# Mutating a minibinder against molybdenum cofactor guanylyltransferase

The target is a bacterial molybdenum cofactor guanylyltransferase.

Target sequence: MNKISKKEISVVILAGGQGSRMGGKDKGLIKFRKLPLIAHVVNIVKPKVNRILISANRSLDEYSEYGEVISDDLTGFQGPLAGISKALKVCTSEYLLVLPCDSPLIDGELIDELILGLEKSKADICVAHDGSIMHATFALLRSNLQTSLEKFLDDGGRKMALWYRQHSLERINVSDKLEILTNLNSPEDLNI

Starting binder sequence: QMTIPEILAALAGARSSYAATSARYEEVKAVQQRVAAGEGVEGGDGEEARQRRYRELENEMIDYEDKMKDLQMKMAFLQWRLRQLLQ

This is the structural model for those sequences.
């Protein structure tokens, strides 16, 4: 019965993770079909959320065109959970949507499925899953998980899937549309 | 831009790597299930050693899962590129 409204959702777009560089430039800023990769993601998510956070440790001025930039350098950790931890700390929304910056083919249906999955299950986390493997960078989290994540990181944990599995977890099946989650990883991929 | 023969070769390679990785994942999963059931553990500090072994296997399984995820996304993208070229 409790529908999740866009006013209750912030998104964090992960742009500062695993040091992905392409020609010395941050991957999220590389152009695909005339727009930076992150712009494709922002264009899809913008009508679905109230606040757009971008987790980045480089190119902060450039990323600020696409949303509110947050940096995780104060945590001393590496990886996507550090960005998520900072986003949970600064967001005032009841829900945090997690998306990567380099999956420009995602659509609004994916986001709607994550929202509906969390609504119906009342789980802590709803995540994309292909029947065999969790695609952890496509997830909707309750914002009250901040303390749990801080403890997990303090205990030396780094893997998103391990942290997610500590909580009530709902999965949405994306096996029929897995190509829309694709990270564009090479210059040739960008010329299509 | 990759040619159609290059895409097909990359798909075949990715499928082979996925199958090999999946098989190793299942082997580790079976070992972890036996460790969880207490198999192969006896006296001394065996429980602490068992917990360490369980966590080591869990981390290894996640590394295999990450590799399989990357291969699935690569295959999905290559199939998408092939469709674009055949239009």
């Amino acid at each position: 019965m409790n529908k999740i409204s866009k006013k209750e959702i912030s998104v964090v777009i992960l742009a500062g993770g695993q040091g992905s560089r392409m020609g010395g430039k941050d991957k999220g800023l590389i152009k695909f079909r005339k727009l930076p990769l992150i712009a494709h993601v922002v264009n899809i998510v913008k009508p679905k959320v109230n606040r757009i956070l971008i987790s980045a440790n480089r190119s902060l001025d450039e990323y600020s065109e696409y949303g509110e930039v947050i940096s995780d350098d104060l945590t001393g950790f590496q990886g996507p959970l550090a960005g998520i931890s900072k986003a949970l700390k600064v967001c005032t929304s009841e829900y945090l949507l997690v998306l990567p910056c380099d999956s420009p083919l995602i659509d609004g249906e994916l986001i709607d499925e994550l929202i509906l999955g969390l609504e119906k299950s009342k789980a802590d986390i709803c995540v994309a899953h292909d029947g065999s493997i969790m695609h952890a960078t496509f997830a909707l989290l309750r914002s009250n998980l901040q303390t749990s994540l801080e403890k997990f990181l303090d205990d030396g944990g780094r893997k998103m899937a391990l942290w997610y599995r500590q909580h009530s977890l709902e999965r949405i099946n994306v096996s029929d549309k897995l190509e829309i989650l694709t990270n564009l990883n090479s210059p040739e991929d960008l010329n299509i | 831009q990759m040619t159609i023969p290059e895409i097909l070769a990359a798909l075949a390679g990715a499928r082979s790597s996925y199958a090999a990785t999946s098989a190793r994942y299942e082997e580790v999963k079976a070992v972890q299930q036996r460790v969880a059931a207490g198999e192969g553990v006896e006296g001394g500090d065996g429980e602490e050693a068992r917990q360490r072994r369980y966590r080591e296997l869990e981390n290894e399984m996640i590394d295999y899962e990450d590799k399989m995820k990357d291969l699935q996304m690569k295959m999905a993208f290559l199939q998408w590129r092939l469709r674009q070229l055949l239009q």

All structures and binding outcomes here are computed predictions, and none has been measured in an experiment.

## Design 1: F77W

The template, meaning the best design so far, is initially the starting binder. Its F77, in helix 2, rests against target T182, L184, D189 and I192. Is F77W expected to be affinity-enhancing or affinity-reducing?

Prediction: Neither, so the template stays. W77 keeps target T182 and I192 and reaches L105, but gives up L184 and D189. The larger ring seems to trade one set of contacts for another of similar value.

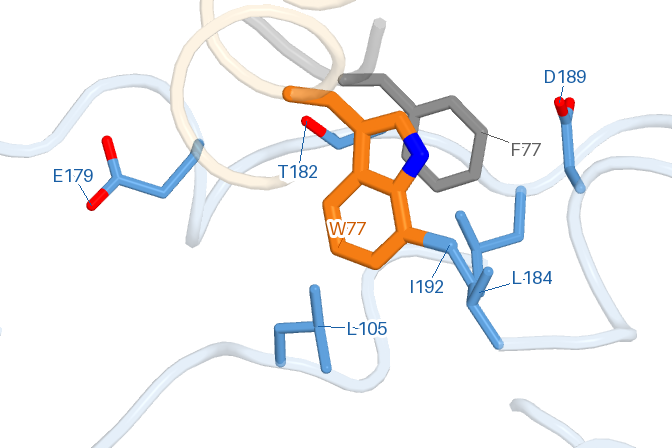
Binder F77W, with the old side chain in gray and the new in orange, beside target L105, T182, L184, D189 and I192 in blue. These views use one predicted model apiece and draw its polar contacts as dashes; the text counts only contacts that most of the models share.

## Design 2: Y18K and F77M

Binder Y18, in helix 1, grazes target S132 and I133, while binder F77 covers the target patch around T182 and I192. Briefly, what do Y18K and F77M do to modelled binding?

Prediction: Little, and neither is kept. The variant cannot be placed confidently on the target, so this is weak evidence that either mutation is harmless.

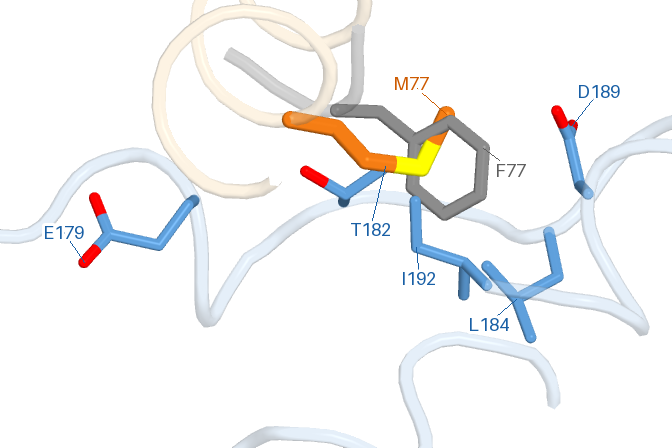
Binder F77M near target T182, L184, D189 and I192.

## Design 3: Q72F

Binder Q72, in helix 2, hydrogen-bonds to target D130 and touches L178. Is the Q72F variant predicted to bind more strongly than the template?

Prediction: No, more weakly, and it is dropped. No reliable pose emerges, but a phenylalanine side chain cannot donate a hydrogen bond, which may leave target D130 without a partner.

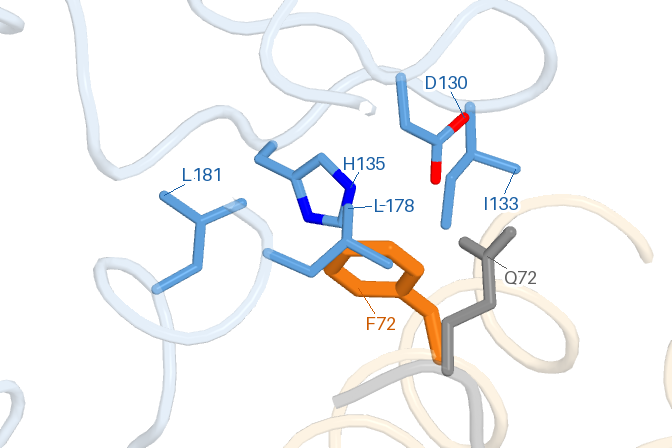
Binder Q72F near target D130, I133, H135 and L178.

## Design 4: F77Y

This mutation adds a hydroxyl to the binder ring that meets target T182, L184, D189 and I192. Is F77Y expected to raise or lower affinity?

Prediction: Neither, and F77 stays. The binding geometry is uncertain, so whether the hydroxyl finds a partner is unknown.

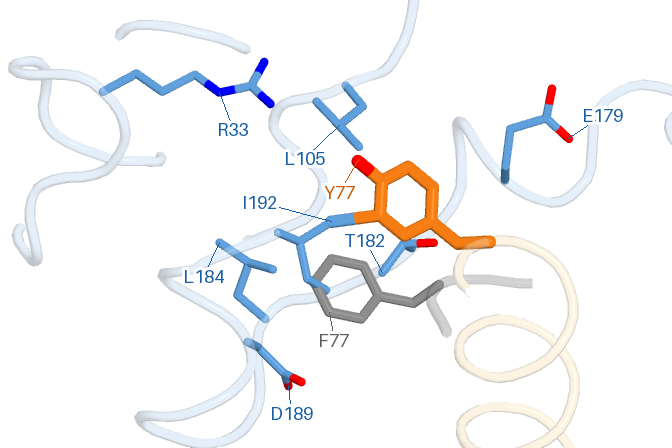
Binder F77Y near target R33, T182, L184, D189 and I192.

## Design 5: E58L and K69F

In binder helix 2, E58 lies against target L162, and K69 against target I133 and H135. In short, how do the hydrophobic replacements E58L and K69F affect computed binding?

Prediction: They impair it and are discarded. With no dependable pose and two simultaneous changes, the loss cannot be assigned to either.

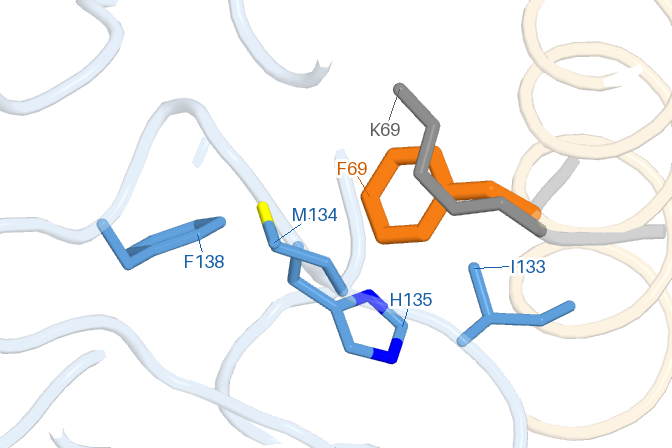
Binder K69F near target I133, M134, H135 and F138.

## Design 6: Q1W and A76F

Binder Q1, in the N-terminal loop, brushes target E188, and binder A76, in helix 2, sits against target L178 and E179. Is the variant with Q1W and A76F a stronger predicted binder than the template?

Prediction: No, weaker, so neither is kept. Its placement is unresolved. A ring may be too bulky for the space alanine occupies, although Q1W could also contribute.

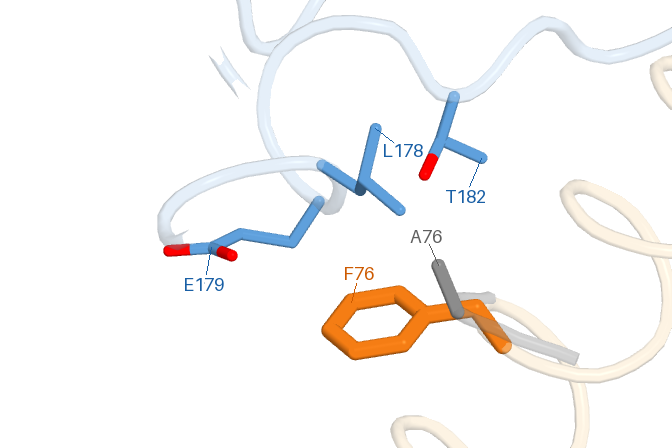
Binder A76F near target L178, E179 and T182.

## Design 7: Q72H

Histidine replaces the binder glutamine that hydrogen-bonds to target D130 and contacts L178. Is Q72H expected to enhance or reduce affinity?

Prediction: Neither, and the template is unchanged. H72 preserves the bond to target D130 and leans on I133 instead of L178. Elsewhere, binder E58, A76 and F77 lose touch with target L162, E179 and L184, respectively. Keeping a hydrogen-bond donor may explain why histidine is tolerated where phenylalanine is not.

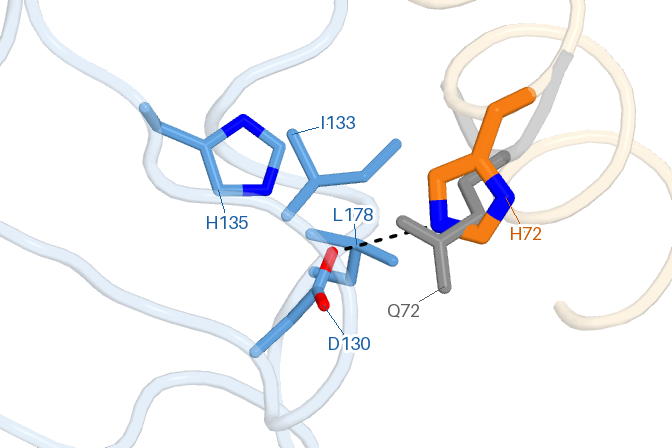
Binder Q72H near target D130, I133, H135 and L178.

## Design 8: A76K

Binder A76 sets its methyl group against target L178 and E179. Briefly, what does A76K do to modelled binding?

Prediction: It impairs it, and alanine stays. Lysine could in principle pair with target E179, but no trustworthy pose supports that. Its long side chain may simply not fit.

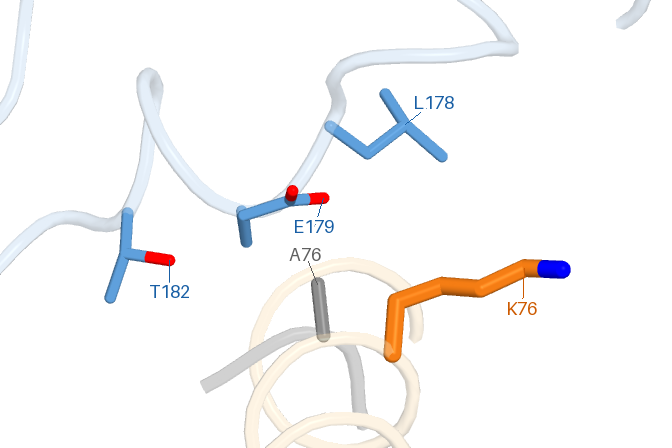
Binder A76K near target L178, E179 and T182.

## Design 9: A76G

Glycine removes the same binder methyl group from beside target L178 and E179. Is the A76G variant predicted to be a stronger binder than the template?

Prediction: No, weaker, and it is set aside. Its contacts are uncertain, but glycine probably sacrifices packing and helix stability. Together with the larger replacements, this suggests that alanine is a close fit.

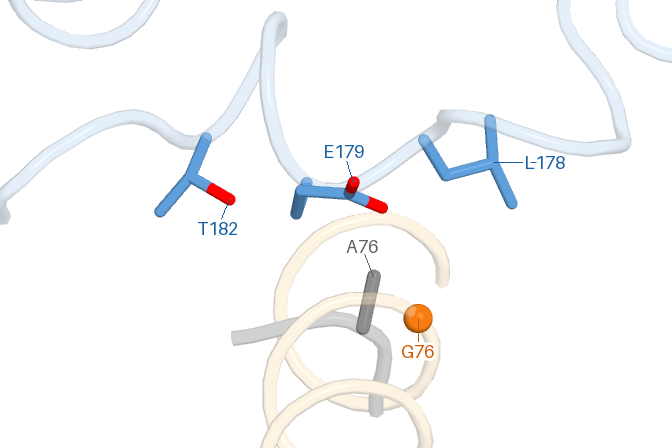
Binder A76G near target L178, E179 and T182.

## Design 10: E58F

Binder E58 contacts target L162. Is the aromatic mutation E58F expected to strengthen or weaken affinity?

Prediction: Neither, so E58 stays. The binder adopts a different pose, with F58 against the target's own F77, G156 and R158. The ring finds another surface, but the new arrangement apparently offers no net advantage.

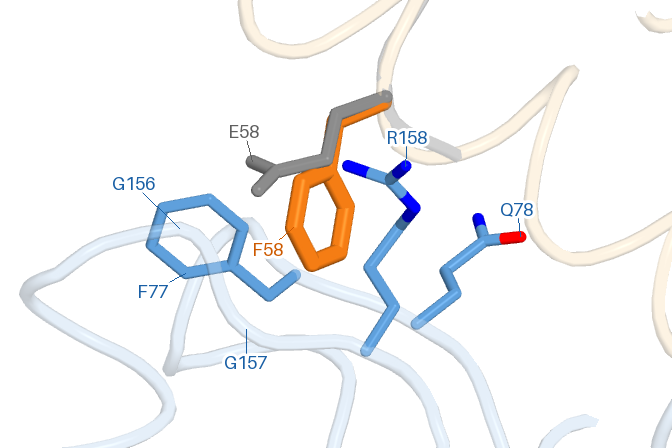
Binder E58F near target F77, G156 and R158, with the old binder laid onto the new pose.

## Design 11: I62D and K69V

Binder I62, in helix 2, nestles against target K159 and L162, while binder K69 meets target I133 and H135. In brief, how do I62D and K69V change computed binding?

Prediction: They impair it, and both are dropped. There is no reliable pose to interpret. Aspartate removes a hydrophobic surface, and both new residues are relatively poor helix formers, so either could be responsible.

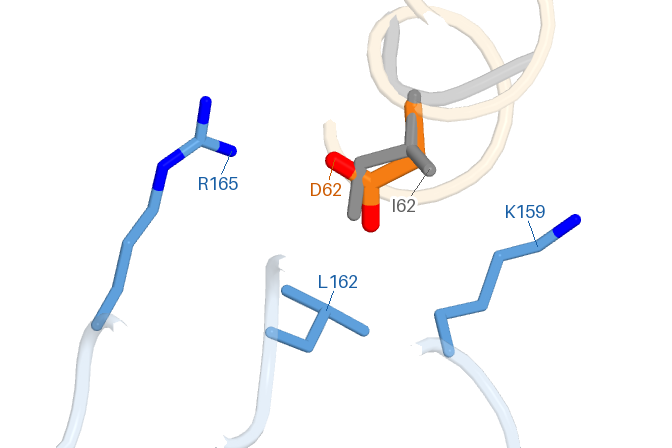
Binder I62D near target K159, L162 and R165, with the variant laid onto the earlier design's pose.

## Design 12: K74R

Binder K74, in helix 2, makes no consistent contact with the target. Is the K74R variant a stronger predicted binder than the template?

Prediction: Yes, far stronger, and it becomes the template. R74 forms a salt bridge with target D189, although binder M73 loses contact with target T182. Since the charge is unchanged, the gain probably reflects arginine's longer reach and its guanidinium group, which pairs well with a carboxylate.

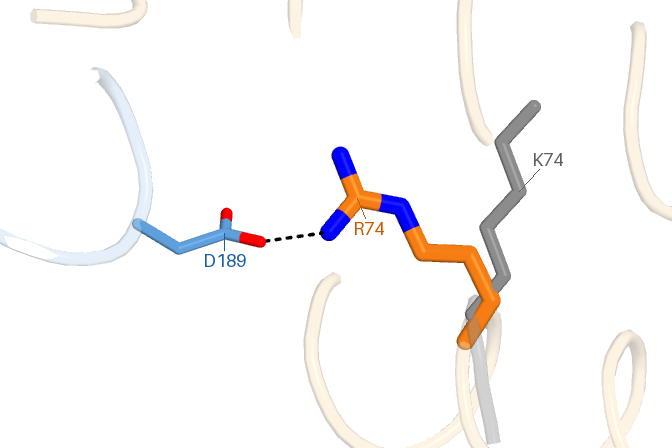
Binder K74R near target D189.

## Design 13: Q72R

In the template carrying K74R, binder Q72 only skims target D130, I133 and L178. Is Q72R expected to be affinity-enhancing or affinity-reducing?

Prediction: Strongly enhancing, so Q72R joins K74R in the template. R72 lies against target D130 and I133 and forms a salt bridge with D130. That aspartate plausibly explains the series: phenylalanine offers it no donor, glutamine and histidine can offer a hydrogen bond, and arginine adds a full positive charge.

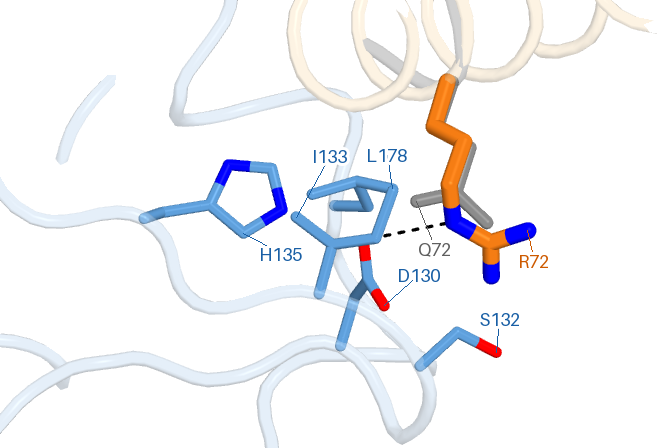
Binder Q72R near target D130, S132, I133, H135 and L178.

## Design 14: N59D and F77M

Binder N59, in helix 2, lightly contacts target K159 and L162, and binder F77 still covers target T182, L184, D189 and I192. Briefly, what do N59D and F77M do to modelled binding?

Prediction: They impair it greatly, and neither is kept. D59 finds no lasting partner, despite the nearby target K159. M77 retains target T182 and I192 but loses L184 and D189, and binder R81 parts from target I192. Thinner packing may contribute, but F77M accompanies little change in design 2, so N59D or the different template could matter too.

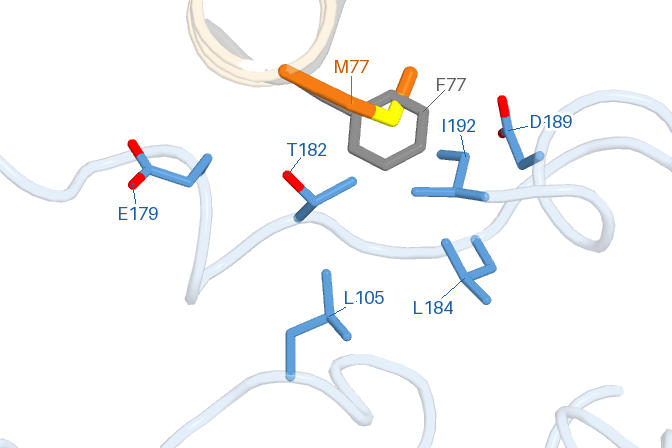
Binder F77M near target L105, T182, L184, D189 and I192.

## Design 15: K69A and M73Q

Binder K69 touches target I133 and H135. One turn along helix 2, binder M73 meets target H135, L178 and L181. Is the variant with K69A and M73Q predicted to bind more strongly than the template?

Prediction: Yes, more strongly, and both enter the template. A69 keeps only target H135. Q73 retains methionine's contacts, reaches target T182 and hydrogen-bonds to H135, while binder N59 settles against target K159. The amide may suit the histidine, and alanine may relieve crowding beside it, but neither mutation is tested alone.

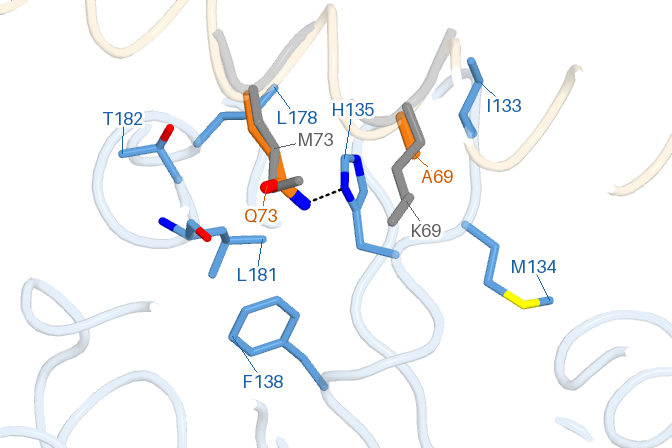
Binder K69A and M73Q near target I133, H135, L178, L181 and T182.

## Design 16: N59H

Binder N59 now rests on target K159. In short, does N59H change computed binding?

Prediction: Not appreciably, so N59 stays. H59 touches the same target lysine, and its ring appears to add nothing new.

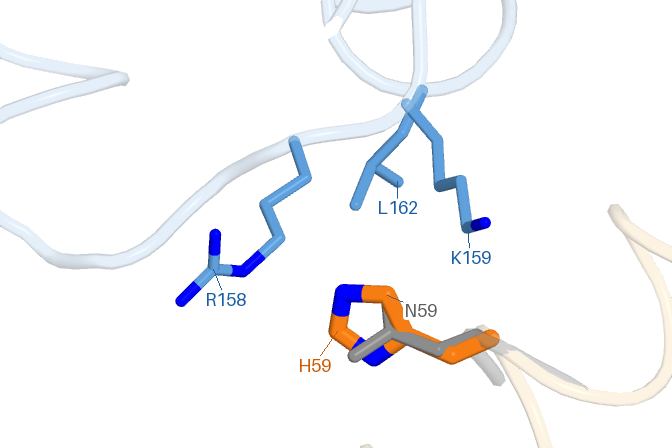
Binder N59H near target R158, K159 and L162.

## Which design comes out best?

Design 15, carrying K69A, Q72R, M73Q and K74R, is the best overall. It is predicted to bind far better than the starting binder, and its interface is modelled with confidence.

Final binder sequence: QMTIPEILAALAGARSSYAATSARYEEVKAVQQRVAAGEGVEGGDGEEARQRRYRELENEMIDYEDKMADLRQRMAFLQWRLRQLLQ

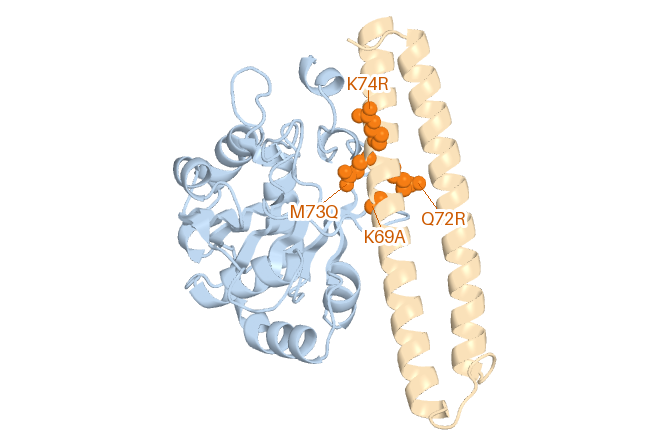
The final complex, with the target in pale blue, the binder in pale orange and the side chains changed by K69A, Q72R, M73Q and K74R as orange spheres.

## What does this target want from a binder?

The predictions favor an interface carried by binder helix 2, with arginines at 72 and 74 pairing with target D130 and D189. Each brings a large predicted gain as a single mutation. They also favor a small alanine at 69 together with a hydrogen-bonding glutamine at 73, both beside target H135.

Binder position 76 appears to need alanine against target L178 and E179. An aromatic ring suits binder position 77, over target T182, L184 and I192, with no predicted benefit from going beyond phenylalanine. Binder D63 and E65 form salt bridges with target K159 and R165, and binder I62, M68 and W80 supply packing, though none of these is mutated alone.

The predictions argue against glycine or lysine at binder position 76 and phenylalanine at 72. They also disfavor the pairs E58L with K69F, Q1W with A76F, I62D with K69V and especially N59D with F77M, without showing which member of each does the harm.